Designing a minibinder for Ribonuclease 3

The target is Ribonuclease 3 from Tissierellia bacterium.

Target sequence: MAMVHPSYQNEQGLKENNQRFEFLGDAVIDLIVSRYLFTHLPQREGEMSRLRAAIVCEASLSKMAKKLGLHKELLLGKGEELSQGRQRPSLLSDSFEAFIGALFMDLGLEEADRFFLHHFVEDMKEIQRGGGYIDYKSSLQIQCQKQQRLINYEVLGVSGPDHSRLYSIGLYIDGVLAATGEGTSKREAQQRAAREVLGEDSQ

Starting binder: MSDDFFFSQEEVEDIVLKILKKAMEGDFPEALEDVRDVLKRLEERAEELEKEGDEEGAKEIKVLYFGFQAIREAIRERRRRQ

Modelled complex:
């Protein structure tokens, strides 16, 4: 049986196999990360679930994919037609999951676990130091919605020379100033302000 | 075969593969039922080991429990994308 055809069927079969490996990898990564967190950290069940979600989120997995050079695989279909350096996080995350899924199928859970920990333990530790919040602004907004509180961000000022702008953002909850944040962009300043509020609760 | 045999590395791999194969084939109700049954067995085993004073054994079972909870959510998420 020919293993490779330049036909439409070959592309469909490869795509379906990648999607199956993506799902398998997603589940295997969840298992590996769960074992790591339970074994190596003081356990509080709610905190562990938040930390796991942060480690396996799209942004984190896309970063891991880049460390392995998997973004080069994405050039096979559309890299030359699209703008250079297009690195969609969803595609990178899916590629990483497919890679881990294939590793599991070829070498088993023990080897996939060893590989993942060897390459990414420092990434996991950094996420742990941040408390497991994936997006401080989004997390705070969800919390405020559950409490039926209004949240608003306002620019308090912009300073610094043109090549090094510093934005100052006030974060208001129900019209009361709850925190301020500074950053080189409005988004960075907003995230830092939200981190201040969430950080006080997660110590 | 004993319940201790259920928790070997090879047994965990076999169970994970069986469950995920069902989910990959679109048999989500069956895959989720299998995960639920595994979670129930793990919970019962952890309680049994705690009653026997085997804290390290109970801890190992709880690691698997936490991991299979994650697998259940992955299956639920894949089902939602269908």
């Amino acid at each position: 049986m020919a293993m490779v055809h330049p036909s439409y069927q070959n592309e469909q079969g490869l795509k379906e196999n990648n999607q199956r490996f993506e799902f398998l990898g997603d589940a295997v990564i969840d298992l590996i990360v769960s074992r790591y967190l339970f074994t190596h950290l003081p356990q509080r069940e709610g905190e562990m679930s938040r930390l796991r979600a942060a480690i396996v989120c799209e942004a984190s997995l896309s970063k891991m994919a880049k460390k392995l050079g998997l973004h080069k695989e994405l050039l096979l279909g559309k890299g030359e037609e699209l703008s250079q350096g297009r690195q969609r996080p969803s595609l990178l995350s899916d590629s990483f999951e497919a890679f881990i899924g294939a590793l599991f199928m070829d070498l088993g859970l023990e080897e996939a676990d060893r590989f993942f920990l060897h390459h990414f333990v420092e990434d996991m530790k950094e996420i742990q130091r941040g408390g497991g919040y994936i997006d401080y602004k989004s997390s705070l907004q969800i919390q405020c919605q559950k409490q039926q509180r209004l949240i608003n961000y306002e620019v308090l000022g912009v300073s610094g020379p043109d090549h090094s702008r510093l934005y100052s953002i006030g974060l208001y909850i129900d019209g009361v100033l709850a925190a301020t944040g500074e950053g080189t962009s409005k988004r960075e300043a907003q995230q830092r302000a939200a981190r201040e509020v969430l950080g006080e609760d997660s110590q | 075969m004993s319940d201790d045999f259920f928790f070997s590395q090879e047994e965990v791999e076999d169970i994970v593969l069986k469950i995920l194969k069902k989910a990959m084939e679109g048999d989500f109700p069956e895959a989720l039922e299998d995960v639920r049954d595994v979670l129930k067995r793990l919970e019962e085993r952890a309680e049994e080991l705690e009653k026997e004073g085997d804290e390290e054994g109970a801890k190992e079972i709880k690691v698997l429990y936490f991991g299979f909870q994650a697998i259940r959510e992955a299956i639920r998420e894949r089902r939602r994308r269908q």

Every structure and change in binding described here is predicted, not measured.

Q: Does Q9->E/M24->L hurt or help predicted binding?

A: It helps. On binder helix 1, Q9 only grazes target R35, whereas the negative E9 forms a salt bridge with it. The new leucine keeps methionine's contacts with target R20 and F23, reaches target L24 and adds a backbone hydrogen bond to R20. Either mutation could be responsible, and both enter the working design.

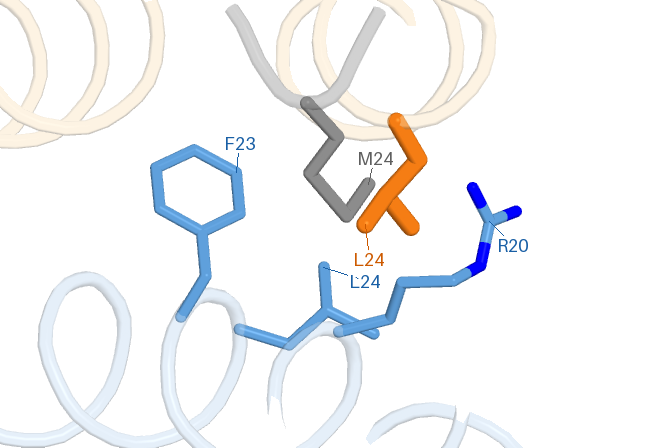
M24->L beside target R20, F23 and L24, with the old side chain gray, the new one orange and target residues blue. Each close-up shows one of several predicted models, with close polar atoms joined by dashes; the discussion ignores those that don't recur across predictions.

Q: What is the predicted outcome of L20->F/A74->F?

A: A large reduction, so the working design stays. Binder L20 normally nestles against target F23, L24 and A27, and binder A74 also meets F23. The mutant cannot be placed reliably, perhaps because the added rings crowd this patch.

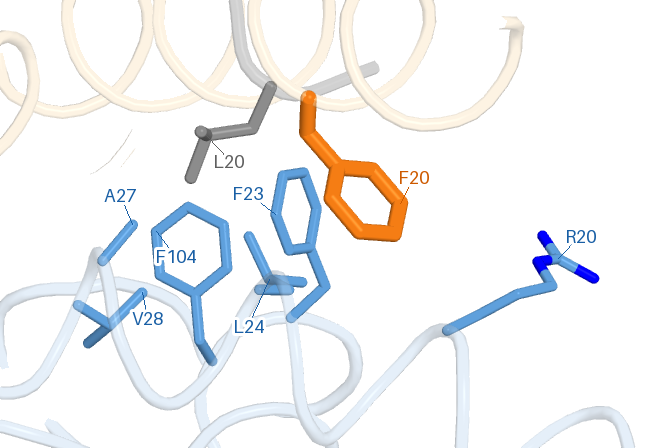
L20->F with target F23, L24, A27 and F104.

Q: Does E13->Q raise, lower or preserve predicted binding?

A: It raises it, and Q13 is kept. Glutamine retains contact with target G108 and L109, including the hydrogen bond to L109's backbone, and adds F104, although binder A74 leaves target F23. A neutral amide may suit this largely nonpolar spot better than a charge.

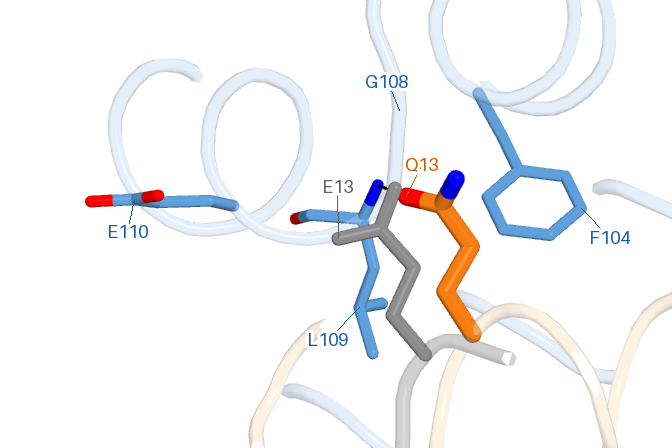
E13->Q with target F104, G108 and L109.

Q: Would K59->M/A70->D be expected to outcompete the working design?

A: No, it would plausibly lose badly. Binder K59 only brushes target F38, but binder A70 sits against target D30, where another acid would probably be repelled. No dependable complex emerges to confirm this.

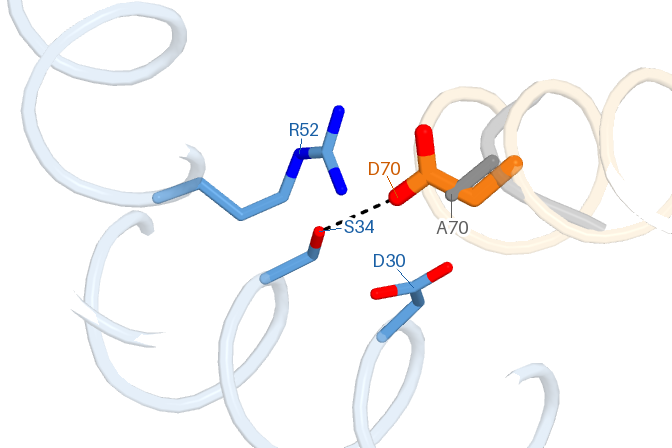
A70->D with target D30, S34 and R52.

Q: Does E9->Q/V12->A/Q13->L hurt or help modelled binding?

A: It hurts greatly and is dropped. The binder's placement becomes uncertain. The mutations remove the charge that pairs with target R35, shrink a side chain touching target L109 and replace the amide beside L109's backbone. Any of these could matter.

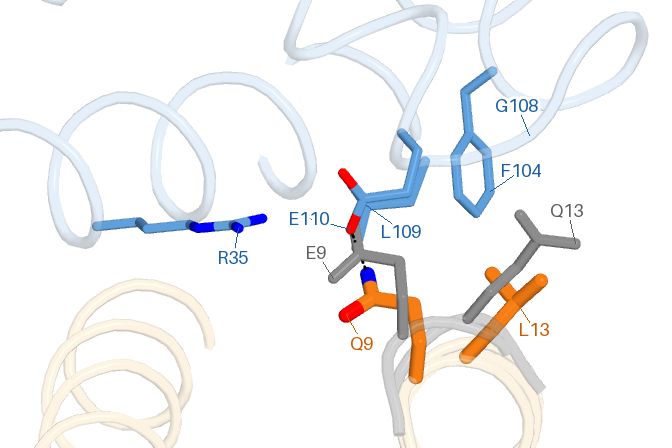
Q13->L and E9->Q with target R35, F104 and L109.

Q: What does A23->E/A70->V do to computed binding?

A: It brings a large reduction, and both alanines stay. They lie against target F23 and D30, respectively. Charge beside the ring or branching beside D30 may fit poorly, but the mutant complex is too uncertain to tell.

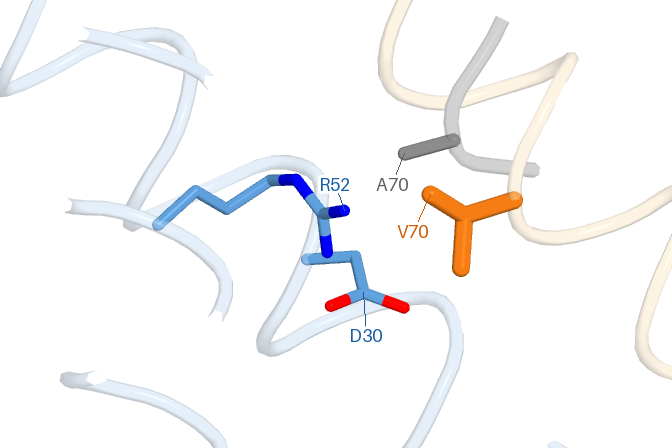
A70->V with target D30 and R52.

Q: Does L20->F alone raise, lower or preserve predicted binding?

A: It lowers it sharply, so leucine stays. The ring touches target F23 and L24 but loses A27, while binder L17 and L24 lose target M105 and L24, respectively. The extra bulk seems to disturb how helix 1 sits.

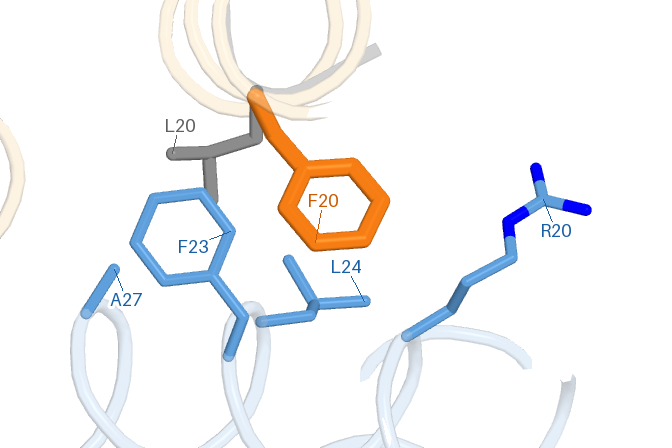
L20->F with target F23, L24 and A27.

Q: Would V63->W/I71->V be predicted to outcompete the working design?

A: Yes, plausibly, and both carry forward. On binder helix 3, W63 offers target R35 and F38 a broader surface than valine does. Binder I71 merely skims target A27, whereas V71 rests against target L31, as binder V16 now does too. Better nonpolar packing is a likely reason, though neither mutation is tested alone.

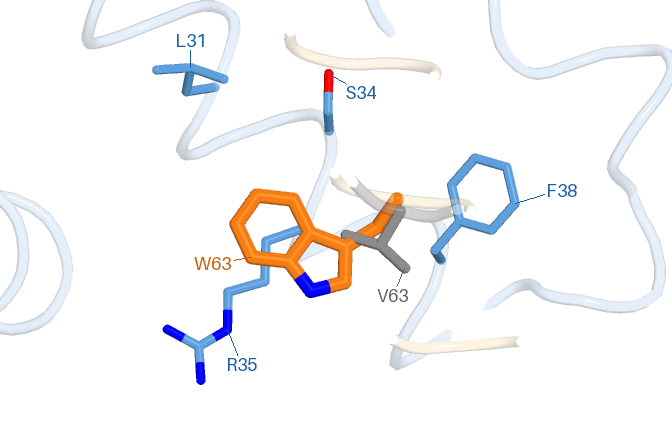
V63->W with target L31, R35 and F38.

Q: Does L24->P/F66->L/V71->T hurt or help computed binding?

A: It hurts severely and is discarded. No trustworthy arrangement is found. Proline may distort helix 1, threonine brings a hydroxyl toward target L31, and leucine replaces a ring spanning target S34, F38, M48, S49 and R52.

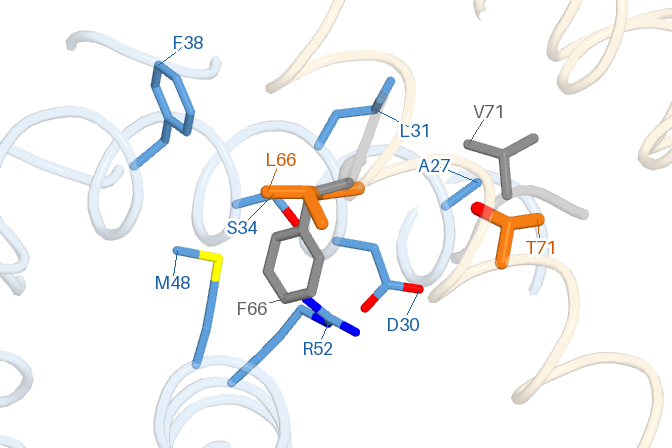
F66->L and V71->T with target L31, F38, M48 and R52.

Q: What is the expected binding outcome of K59->N/E77->R/R78->Y?

A: An improvement, and all three join the working design. Binder E77 puts a negative charge near target D26, whereas R77 forms salt bridges with D26 and D30. Binder Y78 keeps the contact with target F23, and position 59 stays peripheral. Charge reversal is the likeliest explanation, but this design does not isolate it.

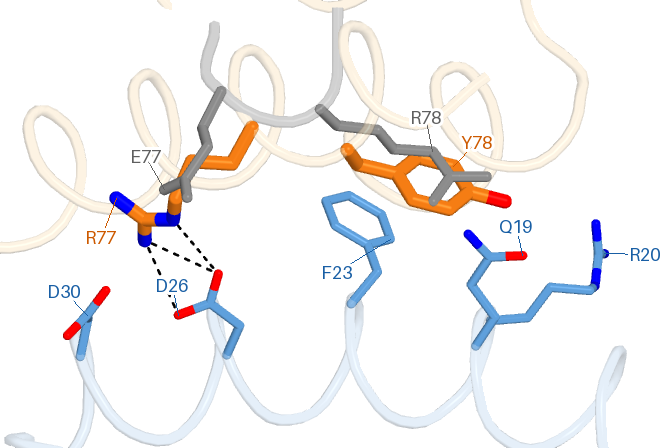
R78->Y and E77->R with target F23, D26 and D30.

Q: Does A70->M/Y78->L raise, lower or preserve modelled binding?

A: It lowers it greatly, and neither is kept. Methionine may be too long for the space beside target D30, and leucine removes an aromatic partner for target F23. Without a reliable structure, both remain guesses.

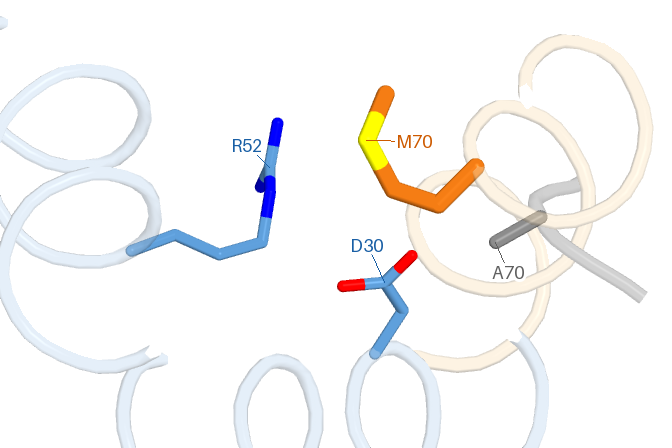
A70->M with target D30 and R52.

Q: Would L17->V/L20->M/L24->Y outcompete the working design?

A: No, it is predicted to lose heavily. Binder V17 and M20 keep the leucines' partners, but Y24 trades target L24 for Q19 and loses the backbone hydrogen bond to R20. Binder V16, A74 and I75 also lose contacts, suggesting that both helices sit less snugly.

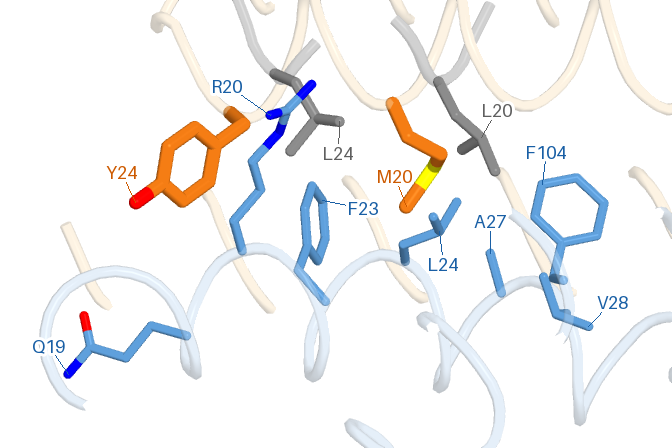
L20->M and L24->Y with target Q19, R20, F23 and L24.

Q: Does L20->F/I75->V hurt or help predicted binding?

A: It hurts, and the working design stands. Binder F20 keeps leucine's partners and adds target F104, and binder V75 still meets target F23, but binder V16 loses target L31. Shape at position 20 seems to matter more than reach.

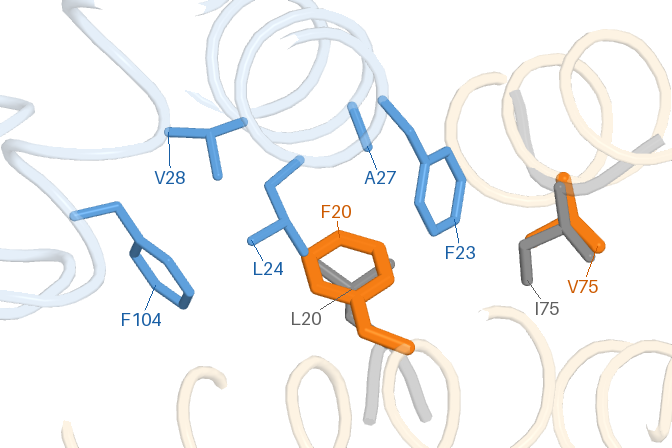
L20->F and I75->V with target F23, A27 and F104.

Q: What is the computed outcome of Q13->W/F66->N/A74->V?

A: A large reduction, so all three are dropped. Binder W13 reaches target L31 but gives up the hydrogen bond to L109. The small, polar N66 retains only target F38 of the ring's partners. Binder V74 adds target F23 and D26, yet the salt bridges from binder K62 to target E45 and from binder R77 to target D30 break. Losing the ring may cost most, though it is not isolated here.

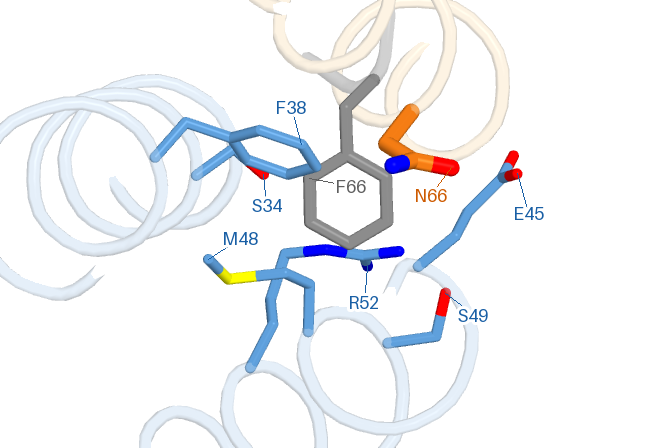
F66->N with target S34, F38, M48 and R52.

Q: Does E9->D/R77->K raise, lower or preserve predicted binding?

A: It roughly preserves it, and neither is adopted. Binder D9 still pairs with target R35, and binder K77 holds target D26 while releasing D30. Keeping the charges may be enough here.

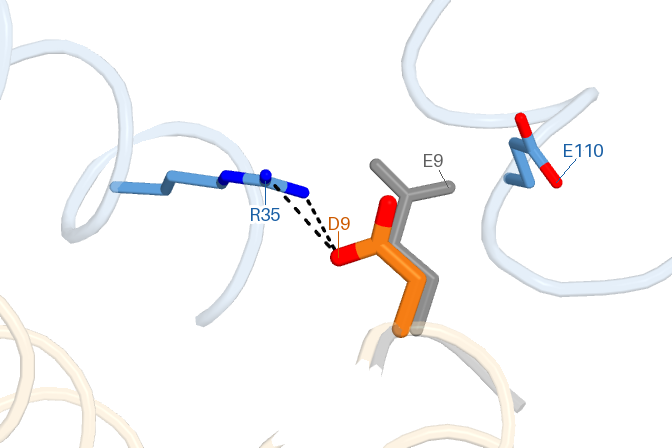
E9->D with target R35 and E110.

Q: Would G67->N be expected to outcompete the working design?

A: No, it would plausibly lose by a wide margin, so glycine stays. Binder G67 lies near target L31, S34 and R52 with little contact. Asparagine presses against L31, and binder K62 loses its salt bridge to target E45. There may be too little room for this side chain where helix 3 passes the target.

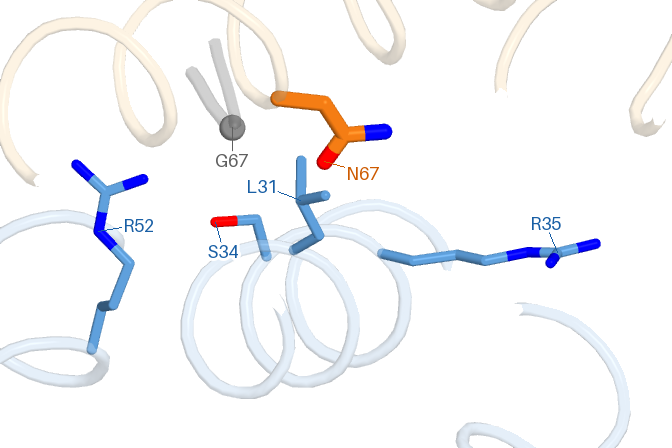
G67->N with target L31, S34 and R52.

Q: Does N59->Q/R81->A hurt or help modelled binding?

A: Neither, and the working design is unchanged. The longer binder Q59 hydrogen-bonds to the backbone of target F38, while binder A81 gives up arginine's salt bridge to target E22. The gain and loss may cancel, or both may be minor.

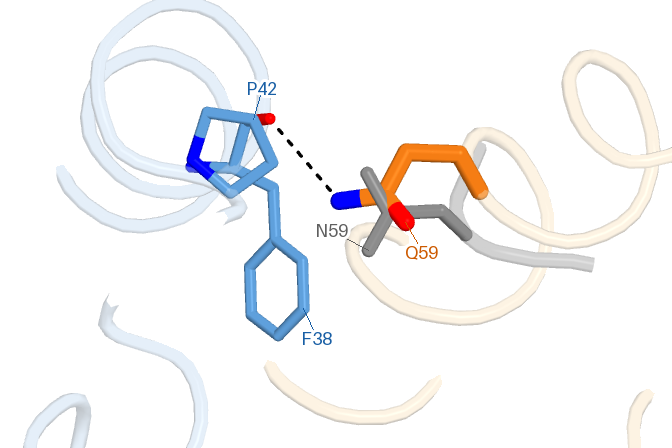
N59->Q with target F38 and P42.

Q: What is the predicted binding outcome of F66->M/R77->V?

A: A reduction, and neither is kept. Binder M66 retains most of the ring's partners and the backbone hydrogen bond to target R52, but loses target S49. The uncharged V77 cannot pair with target D26 or D30. Either loss could explain the decline.

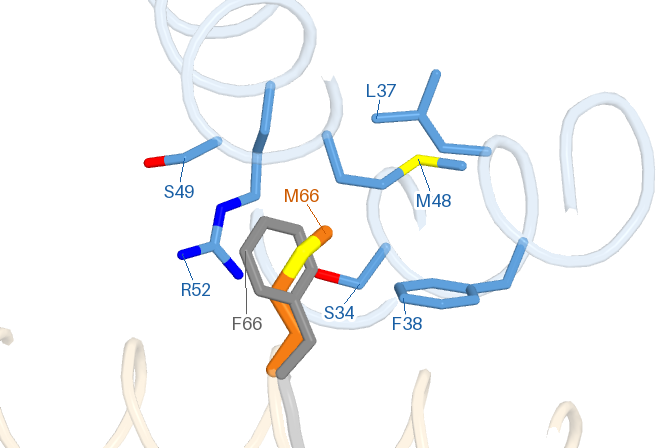
F66->M with target F38, M48, S49 and R52.

The best design overall carries Q9->E/E13->Q/M24->L/K59->N/V63->W/I71->V/E77->R/R78->Y. It is predicted to bind far better than the start, and its interface is modelled with confidence.

Final binder: MSDDFFFSEEEVQDIVLKILKKALEGDFPEALEDVRDVLKRLEERAEELEKEGDEEGANEIKWLYFGFQAVREAIRRYRRRQ

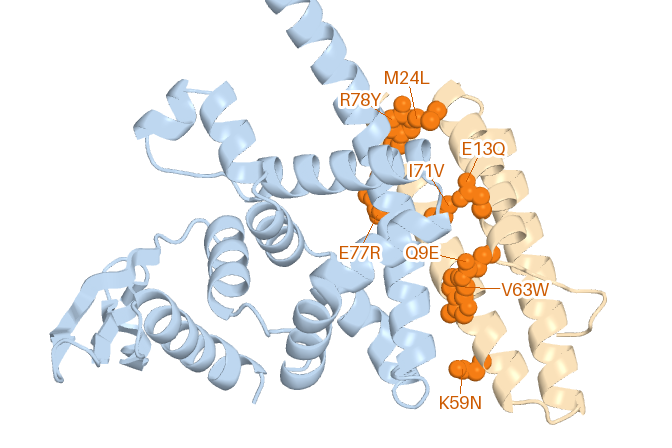
The final complex, with the target pale blue, the binder pale orange and side chains that differ from the start as orange spheres.

The predictions favor a closely fitted nonpolar face on binder helices 1 and 3. Leucines at binder 20 and 24 suit the patch around target F23, which binder A23, I75 and Y78 also touch. Binder V16 and V71 meet target L31, the rings of binder W63 and F66 cover the area around target F38, and the neutral amide of binder Q13 suits the backbone of target L109.

Around that face, they favor complementary charges: an acid at binder 9 for target R35, and a base at binder 77 for target D26 and, with arginine, D30. They also favor keeping binder G67 and A70 small. The changes to avoid, mostly seen in combinations, are added bulk at binder 67 or 70, phenylalanine at 20, proline or tyrosine at 24, loss of the ring at 66, and acids facing target D26 or D30.